Substitutions in an antibody Fv against a bacterial FeoA domain

The surface this antibody covers on its target, a bacterial FeoA domain-containing protein, is made of several strands, their neighbouring loops and one side of a helix. It mixes hydrophobic side chains with polar groups and exposed backbone.

Target sequence: MPLTKLETGGKARIAELSGERRYLSRITSIGLNVGCEIEMMQNVKSCPLLVYGRDTMIALNRAESDHILVEVL

Starting antibody: VH: EVQLVQSGAEVKKPGASVKVSCKASGYTSTNLVIHWVRQAPGQGLEWIGYIAPKYNSGTYRRKFQGRVTMTADTSTSTVYMELSSLRSEDTAVYYCARLHEFESGLAYWGQGTLVTVSS VL: DVQVTQSPSSLSASVGDRVTITCRSSQSLQMEFGGDALSWYLHKPGKAPQLLIYEASSRASGVPDRFSGSGSGTDFTLTISSLQPEDFATYYCQQIWAFPFTFGQGTKVEIK

A model of the two together, with the target as the first chain:
């Protein structure tokens, strides 16, 4: 499922990354690769996502995060 | 709009346990993580951990691991924090709190619950 | 753990004074697509903490214009441009960049 559909408090694993090359380069450079486990700390309509992954809080652009597919754990 | 209402003050002896409740009004079945923060007399604010009520899961600060348990009853929109093996240094006001929908800080706080541990 | 340290621990001021409080983090608090993961709170005895500033510089809803936050990375400042009677309180910074979400030790602002 798209990361943008993961509800607040949900845990998931990144299954697939797609989309624009520049965005993917930034995402992977902060350690959000396929297999990375994440927790949704804040997902509110029209706001950036706050995701806890790789032992840090990460704010993500919502529009580009539709291209991050996750498997719910 | 969310309001957080906590249970009343408690007086406990060393070695006992305390369970503090936090009821959310306006709570939906989704989109909520409840943090717990305490303040001992003359001390600063201390983050304890959080619970995601929908998943009945969360993370606790290491110093509380093994003594704290957070649980949820989604049917009553209530979360609980239980602290066991109480010591005098656990005397504090305990707060539940949550992030604002659009702000990444703890904007909604319960009124606080004083827990006094004395012999 | 990420530590945040406030300065000063206390200060005395008069109504109308400009007050500056600093918070220093042991690690950078920058987030990829957001502001820095630092919040400021006001706390009075017997009341719940009140969020003043989130993401280092964004003022929370309902907070007066006299409160402003600045800084980035590891060094942050809360400024009260003209202190009011209701502003005598203890102020805390908090990082939410990494678990555990630690608070600074507090800065007590007292009447001179």
């Amino acid at each position: 499922m798209p990361l943008t559909k993961l509800e607040t408090g949900g845990k998931a694993r990144i299954a697939e990354l797609s989309g624009e090359r520049r965005y993917l380069s930034r995402i992977t450079s902060i350690g959000l690769n396929v297999g990375c486990e994440i927790e949704m700390m804040q997902n509110v309509k029209s706001c950036p996502l706050l995701v806890y992954g790789r032992d840090t809080m990460i704010a993500l652009n919502r529009a580009e995060s539709d291209h991050i597919l996750v498997e719910v754990l | 709009e969310v309001q957080l209402v906590q249970s009343g003050a408690e007086v406990k002896k060393p070695g006992a346990s305390v369970k503090v409740s936090c009821k959310a009004s306006g709570y939906t079945s989704t989109n909520l993580v409840i943090h717990w923060v305490r303040q001992a007399p003359g001390q600063g604010l201390e983050w304890i951990g959080y619970i995601a009520p929908k998943y009945n899961s969360g993370t606790y600060r290491r110093k509380f691991q093994g003594r704290v348990t957070m649980t949820a009853d989604t049917s009553t929109s209530t979360v609980y924090m239980e602290l066991s093996s109480l010591r005098s240094e656990d005397t504090a006001v305990y707060y539940c709190a949550r992030l604002h929908e659009f702000e990444s800080g703890l904007a909604y706080w319960g009124q606080g619950t004083l827990v006094t541990v004395s012999s | 753990d990420v530590q945040v340290t406030q300065s000063p621990s206390s200060l005395s001021a008069s109504v109308g004074d400009r007050v500056t409080i600093t918070c220093r983090s042991s690690q950078s608090l920058q987030m990829e697509f957001g502001g820095d993961a630092l919040s400021w709170y006001l706390h009075k005895p017997g009341k719940a903490p009140q969020l003043l500033i989130y993401e280092a510089s964004s003022r929370a809803s309902g907070v007066p214009d006299r409160f402003s936050g600045s800084g980035s990375g590891t060094d942050f400042t809360l400024t009260i441009s003209s202190l009011q009677p209701e502003d005598f309180a203890t102020y805390y910074c908090q990082q939410i960049w990494a678990f555990p979400f630690t608070f600074g030790q507090g800065t007590k602002v007292e009447i001179k």

Antibody residues are marked VH (heavy chain) or VL (light chain), and each chain is numbered sequentially. All structures and binding effects described here are computed predictions, not measurements.

1. Q: VH Leu99, in CDR-H3, rests against target Gln42. What does the substitution VH Leu99 to Asp do? A: Predicted affinity is lower than for the starting design, so Leu stays. The mutant cannot be placed reliably on the target, leaving its contacts unknown. A plausible cost is that a short, charged side chain must shed water where a nonpolar one used to fit.

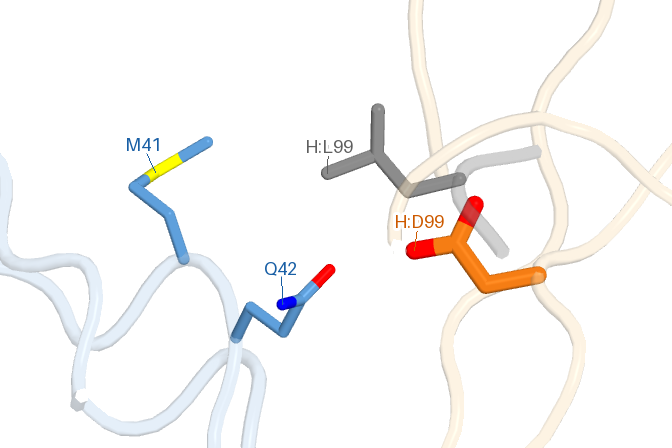
VH Leu99 to Asp near target Met41 and Gln42, with the old side chain in gray, the new one in orange and target residues in blue. In every panel, a dashed line is a polar contact in that particular model; the text goes by what most predictions agree on, which may be fewer bonds.

2. Q: In CDR-H2, VH Tyr55 lies over target Gly9 and Gly10. How does VH Tyr55 to Asn fare? A: It is predicted to bind worse and is dropped. No dependable bound structure emerges. Glycines leave the backbone open to a flat ring, and the small amide of Asn probably covers too little of it.

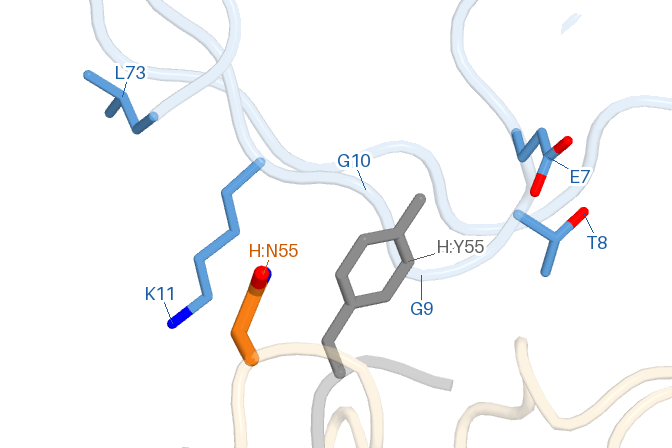
VH Tyr55 to Asn, with target Thr8, Gly9 and Gly10 among the surrounding residues.

3. Q: VH Lys54 forms a salt bridge with Glu7 in a target loop. What follows from VH Lys54 to Tyr? A: The modelled interaction gets weaker, and Lys remains. The mutant's position on the target is uncertain. Tyr removes the positive charge and adds a bulky ring, which may be a poor partner for the carboxylate.

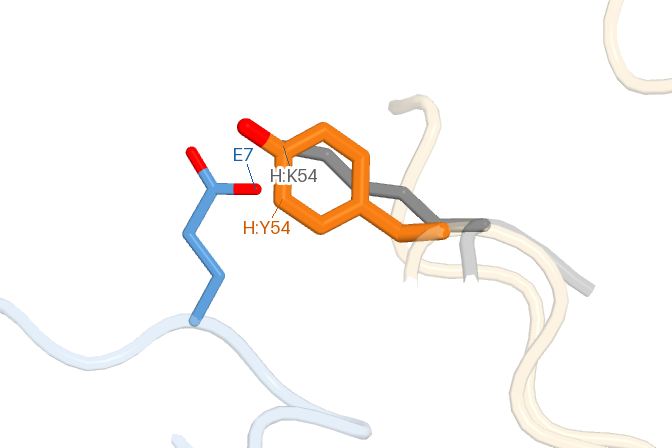
VH Lys54 to Tyr beside target Glu7.

4. Q: VH Asn31, in CDR-H1, only grazes target Glu7, Thr8 and Asn43. What is the effect of VH Asn31 to Tyr? A: This mutant comes out behind in the prediction and is set aside. Its modelled placement is too doubtful for the contacts to explain why.

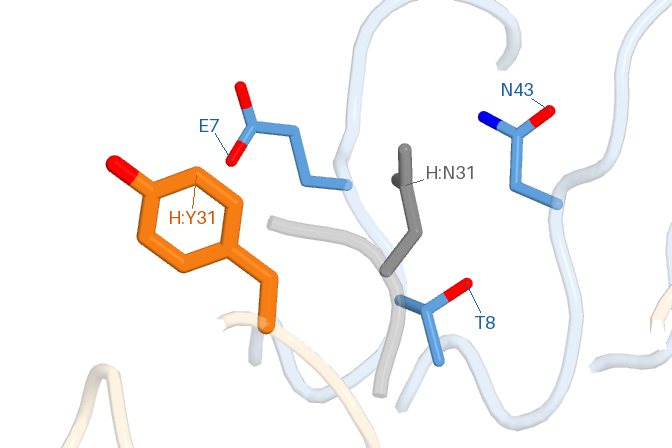
VH Asn31 to Tyr near target Glu7, Thr8 and Asn43.

5. Q: VL Ala98, in CDR-L3, makes slight contact with target Tyr52 and Asp55. What happens with VL Ala98 to Gly? A: The substitution is predicted to destabilize the complex greatly, so Ala is kept. There is no trustworthy structure to inspect. Gly may loosen a stretch whose flanking residues, VL Trp97 and VL Phe99, both make backbone hydrogen bonds with the target.

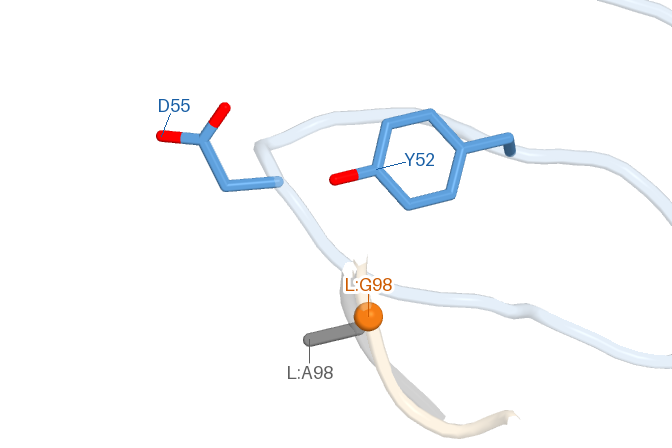
VL Ala98 to Gly beside target Tyr52 and Asp55.

6. Q: What does VH Tyr55 to Leu do, replacing the ring over target Gly9 and Gly10 with an aliphatic side chain? A: Predicted affinity is much lower, and the starting design remains the best design so far. The bound arrangement is unresolved, but branched Leu probably cannot lie against the glycines as a ring does. Both polar Asn and nonpolar Leu fall short, suggesting that shape matters more here than hydrophobicity alone.

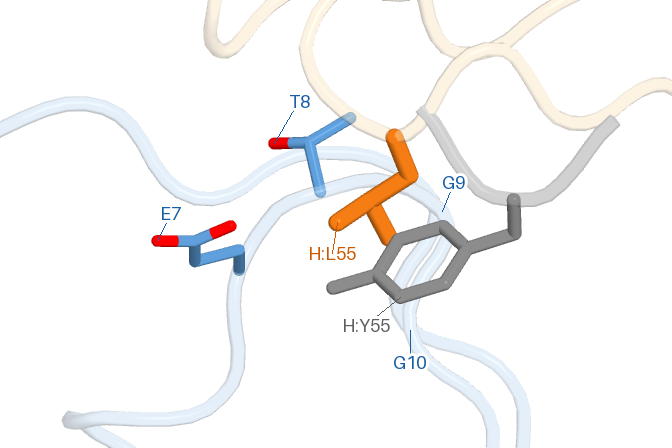
VH Tyr55 to Leu alongside target Glu7, Thr8, Gly9 and Gly10.

7. Q: VL Phe33, in CDR-L1, nestles between target helix residues Tyr23, Arg26 and Ile27 and strand residues Ala59 and Leu60. How does VL Phe33 to Trp compare? A: Predicted affinity is about the same, so Phe stays. Trp retains those contacts and also reaches target Asn61. The site seems to have room for a larger ring without rewarding it.

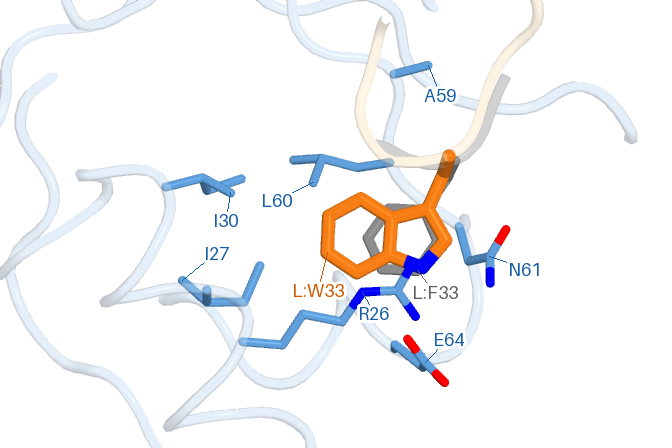
VL Phe33 to Trp among target Arg26, Ile27, Ala59, Leu60 and Asn61.

8. Q: VH Glu103, in CDR-H3, just brushes target Gln42. What comes of VH Glu103 to Asn? A: The prediction is essentially level, and the substitution is not adopted. Asn is just as peripheral, while elsewhere VH Asn31 gains a backbone hydrogen bond with target Thr8. The charge at VH position 103 appears to matter little.

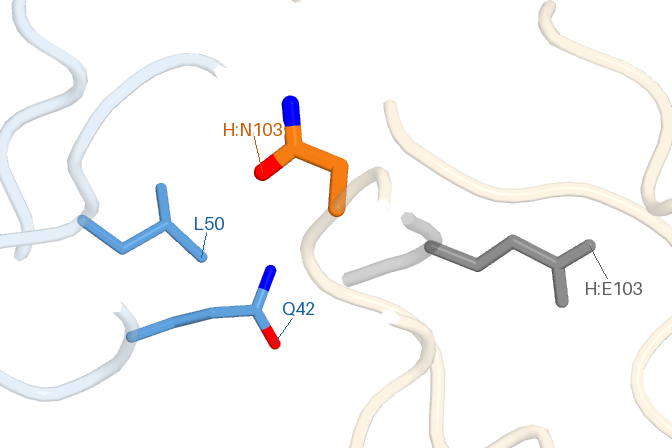
VH Glu103 to Asn near target Gln42 and Leu50.

9. Q: VL Trp97 leans on target Thr56, and its backbone hydrogen-bonds to that of target Met57. What does VL Trp97 to Phe do? A: The mutant is predicted to bind better and becomes the best design so far. Phe preserves both interactions. Elsewhere, VL Glu32 gains a backbone hydrogen bond with target Arg26, and VL Phe33 loses contact with target Ala59. The smaller ring may let the VL loops settle more comfortably.

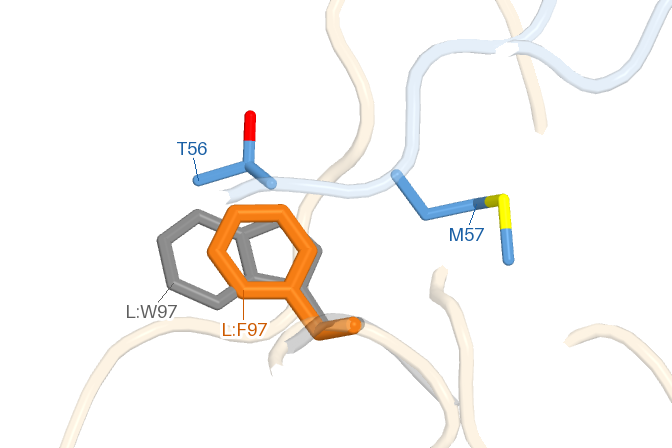
VL Trp97 to Phe beside target Thr56 and Met57.

10. Q: VL Ile96 scarcely reaches target Met57. With VL Phe97 in place, what happens with VL Ile96 to Gly? A: The modelled interaction gets much stronger, and Gly is carried forward. It too has only marginal contact with target Met57, while VH Val33 now meets target Met41. These contacts hardly account for so large an effect. Removing a branched side chain may relieve crowding or allow CDR-L3 a more suitable backbone shape.

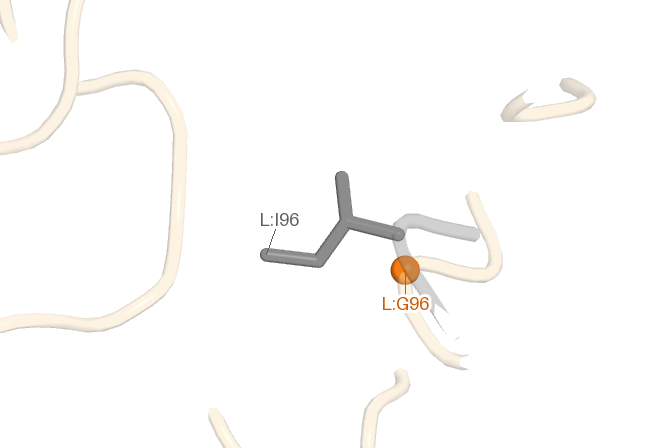
VL Ile96 to Gly, with no target residue near enough to be drawn.

11. Q: VH Ser104, in CDR-H3, makes only glancing contact with target Leu50. How does VH Ser104 to Phe fare? A: Predicted affinity is higher, making this the best design so far. The ring lies against target Pro48, Leu50 and Ala59, and VH His100 gains a backbone hydrogen bond with target Gln42. Phe probably buries a hydrophobic patch that Ser is too small and polar to cover.

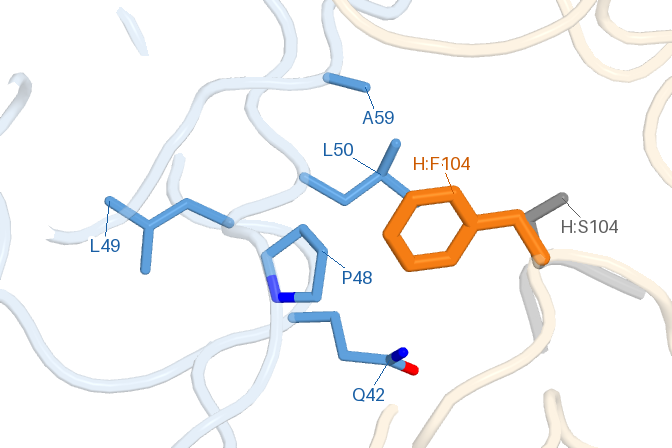
VH Ser104 to Phe with target Gln42, Pro48, Leu49, Leu50 and Ala59.

12. Q: VH Glu101 touches target Val44 and has a backbone hydrogen bond with target Gln42. What is the effect of VH Glu101 to Ile? A: It is predicted to destabilize the complex, so Glu stays. Ile makes the same contacts, which therefore leave the result unexplained. Branching close to the backbone might strain the loop, or the position may prefer a side chain at ease in water.

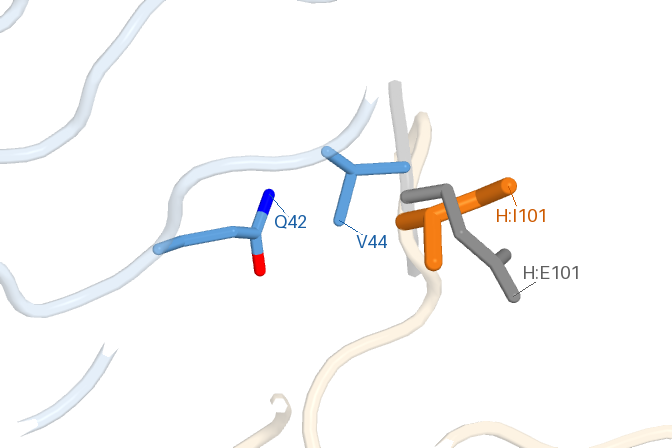
VH Glu101 to Ile near target Gln42 and Val44.

13. Q: VH Leu32, in CDR-H1, sits against target Gln42. What follows from VH Leu32 to Tyr? A: This mutant comes out ahead in the prediction and is carried forward. Tyr keeps the contact with target Gln42 and extends to Val44, which VH Glu101 no longer touches. The broader aromatic side chain probably covers this part of the target more fully.

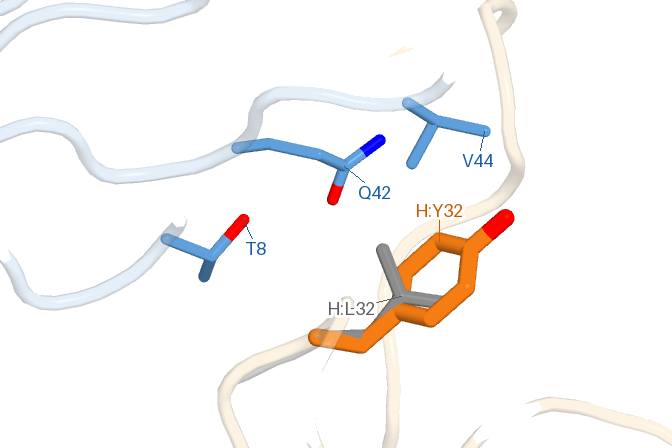
VH Leu32 to Tyr with target Thr8, Gln42 and Val44.

14. Q: In the best design so far, VH Asn31 has a backbone hydrogen bond with target Thr8. What does VH Asn31 to Phe do? A: Predicted binding hardly moves, and Asn is retained. The hydrogen bond persists and the ring adds no packing, suggesting that the side chain contributes little. Why Tyr fares worse here in the starting design is unclear; its hydroxyl or the different background could matter.

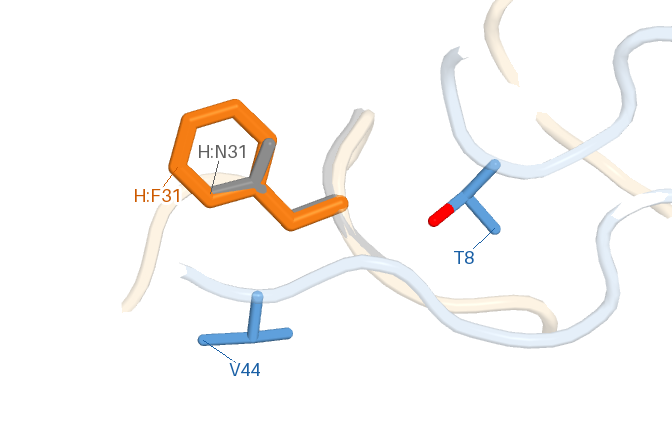
VH Asn31 to Phe near target Thr8 and Val44.

15. Q: VL Phe97 rests on target Thr56 and pairs its backbone with that of target Met57. How does VL Phe97 to Tyr compare? A: The two are roughly tied in the prediction, so Phe remains. Tyr keeps both interactions, and its added hydroxyl apparently finds no partner on the target.

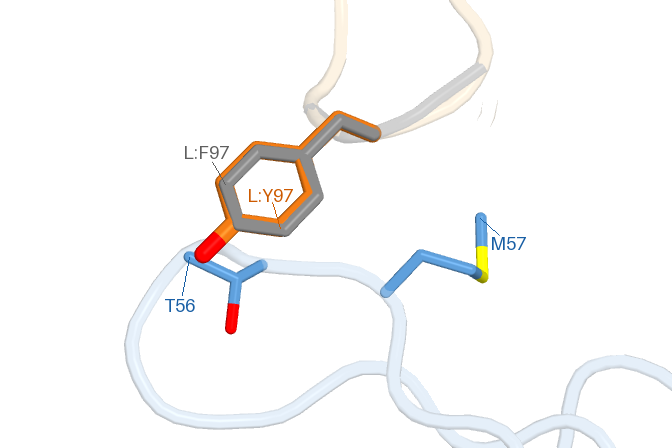
VL Phe97 to Tyr beside target Thr56 and Met57.

16. Q: What about VL Phe97 to Arg, which replaces that ring beside target Thr56 and Met57 with a flexible, charged side chain? A: The modelled interaction is about as strong as before, and Phe again stays. Arg keeps the backbone pairing and hydrogen-bonds to target Thr56, while VL Met31 loses contact with target Ala59. The polar bond may offset the lost packing. Since Phe, Tyr and Arg perform alike, the drawback of Trp may be its wide, rigid ring system.

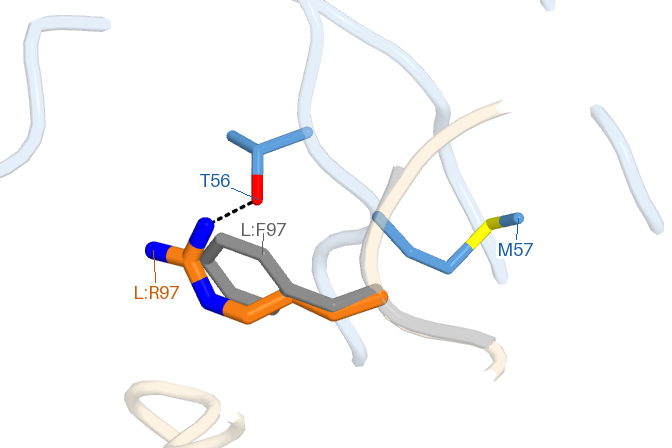
VL Phe97 to Arg beside target Thr56 and Met57.

17. Q: VH Lys54 now lies along target Glu7 as well as forming a salt bridge with it. What happens with VH Lys54 to Asn? A: Predicted affinity is little changed, and Lys is kept. Asn makes a hydrogen bond to target Glu7 instead. A suitable polar partner may thus be enough, and lost charge alone may not explain the Tyr result, although that comes from a different background.

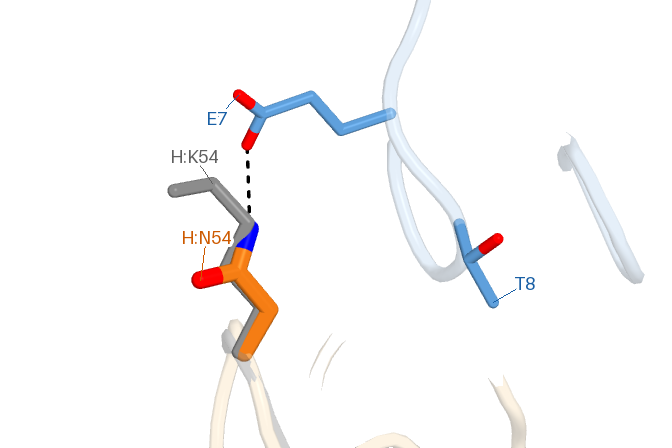
VH Lys54 to Asn near target Glu7 and Thr8.

The best design overall is mutant 13, which combines VL Trp97 to Phe, VL Ile96 to Gly, VH Ser104 to Phe and VH Leu32 to Tyr. It is predicted to bind far better than the starting design, and its interface is modelled with confidence.

Final antibody: VH: EVQLVQSGAEVKKPGASVKVSCKASGYTSTNYVIHWVRQAPGQGLEWIGYIAPKYNSGTYRRKFQGRVTMTADTSTSTVYMELSSLRSEDTAVYYCARLHEFEFGLAYWGQGTLVTVSS VL: DVQVTQSPSSLSASVGDRVTITCRSSQSLQMEFGGDALSWYLHKPGKAPQLLIYEASSRASGVPDRFSGSGSGTDFTLTISSLQPEDFATYYCQQGFAFPFTFGQGTKVEIK

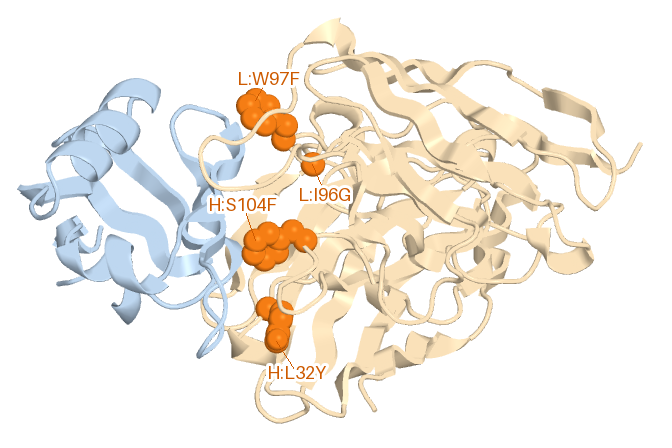
The whole final complex, with the target in pale blue, the antibody in pale orange and the side chains that differ from the start as orange spheres.

Against this target, the predictions favor aromatic side chains over the hydrophobic and flat surfaces. VL Phe33 fits between the target's helix and Leu60, VH Phe104 covers target Pro48 and Leu50, and VH Tyr32 spans target Gln42 and Val44. VH Tyr55 appears to need its flat ring over target Gly9 and Gly10. VL Met31, Phe99 and Phe101 gather around target Met57, while VH Val33 and Tyr50 meet target Met41, though no substitution tests these positions.

Polar interactions complete the modelled interface. VH position 54 suits a hydrogen-bond donor for target Glu7, either Lys or Asn. VL Glu32 pairs with target Arg26, and VH Tyr50 hydrogen-bonds to target Glu39. Backbone hydrogen bonds link VH Asn31 to target Thr8, VH His100 and Glu101 to target Gln42, and CDR-L3 to target Tyr52 and Met57. In that VL loop, the predictions favor Gly at 96, Phe, Tyr or Arg at 97, and Ala at 98, showing that residues with little direct contact can matter greatly.

The predictions argue against Asn or Leu at VH 55, Tyr at VH 31 or 54, Asp at VH 99, Ile at VH 101, Trp at VL 97 and Gly at VL 98. Added bulk seems most useful where it reaches poorly covered nonpolar surface on the target.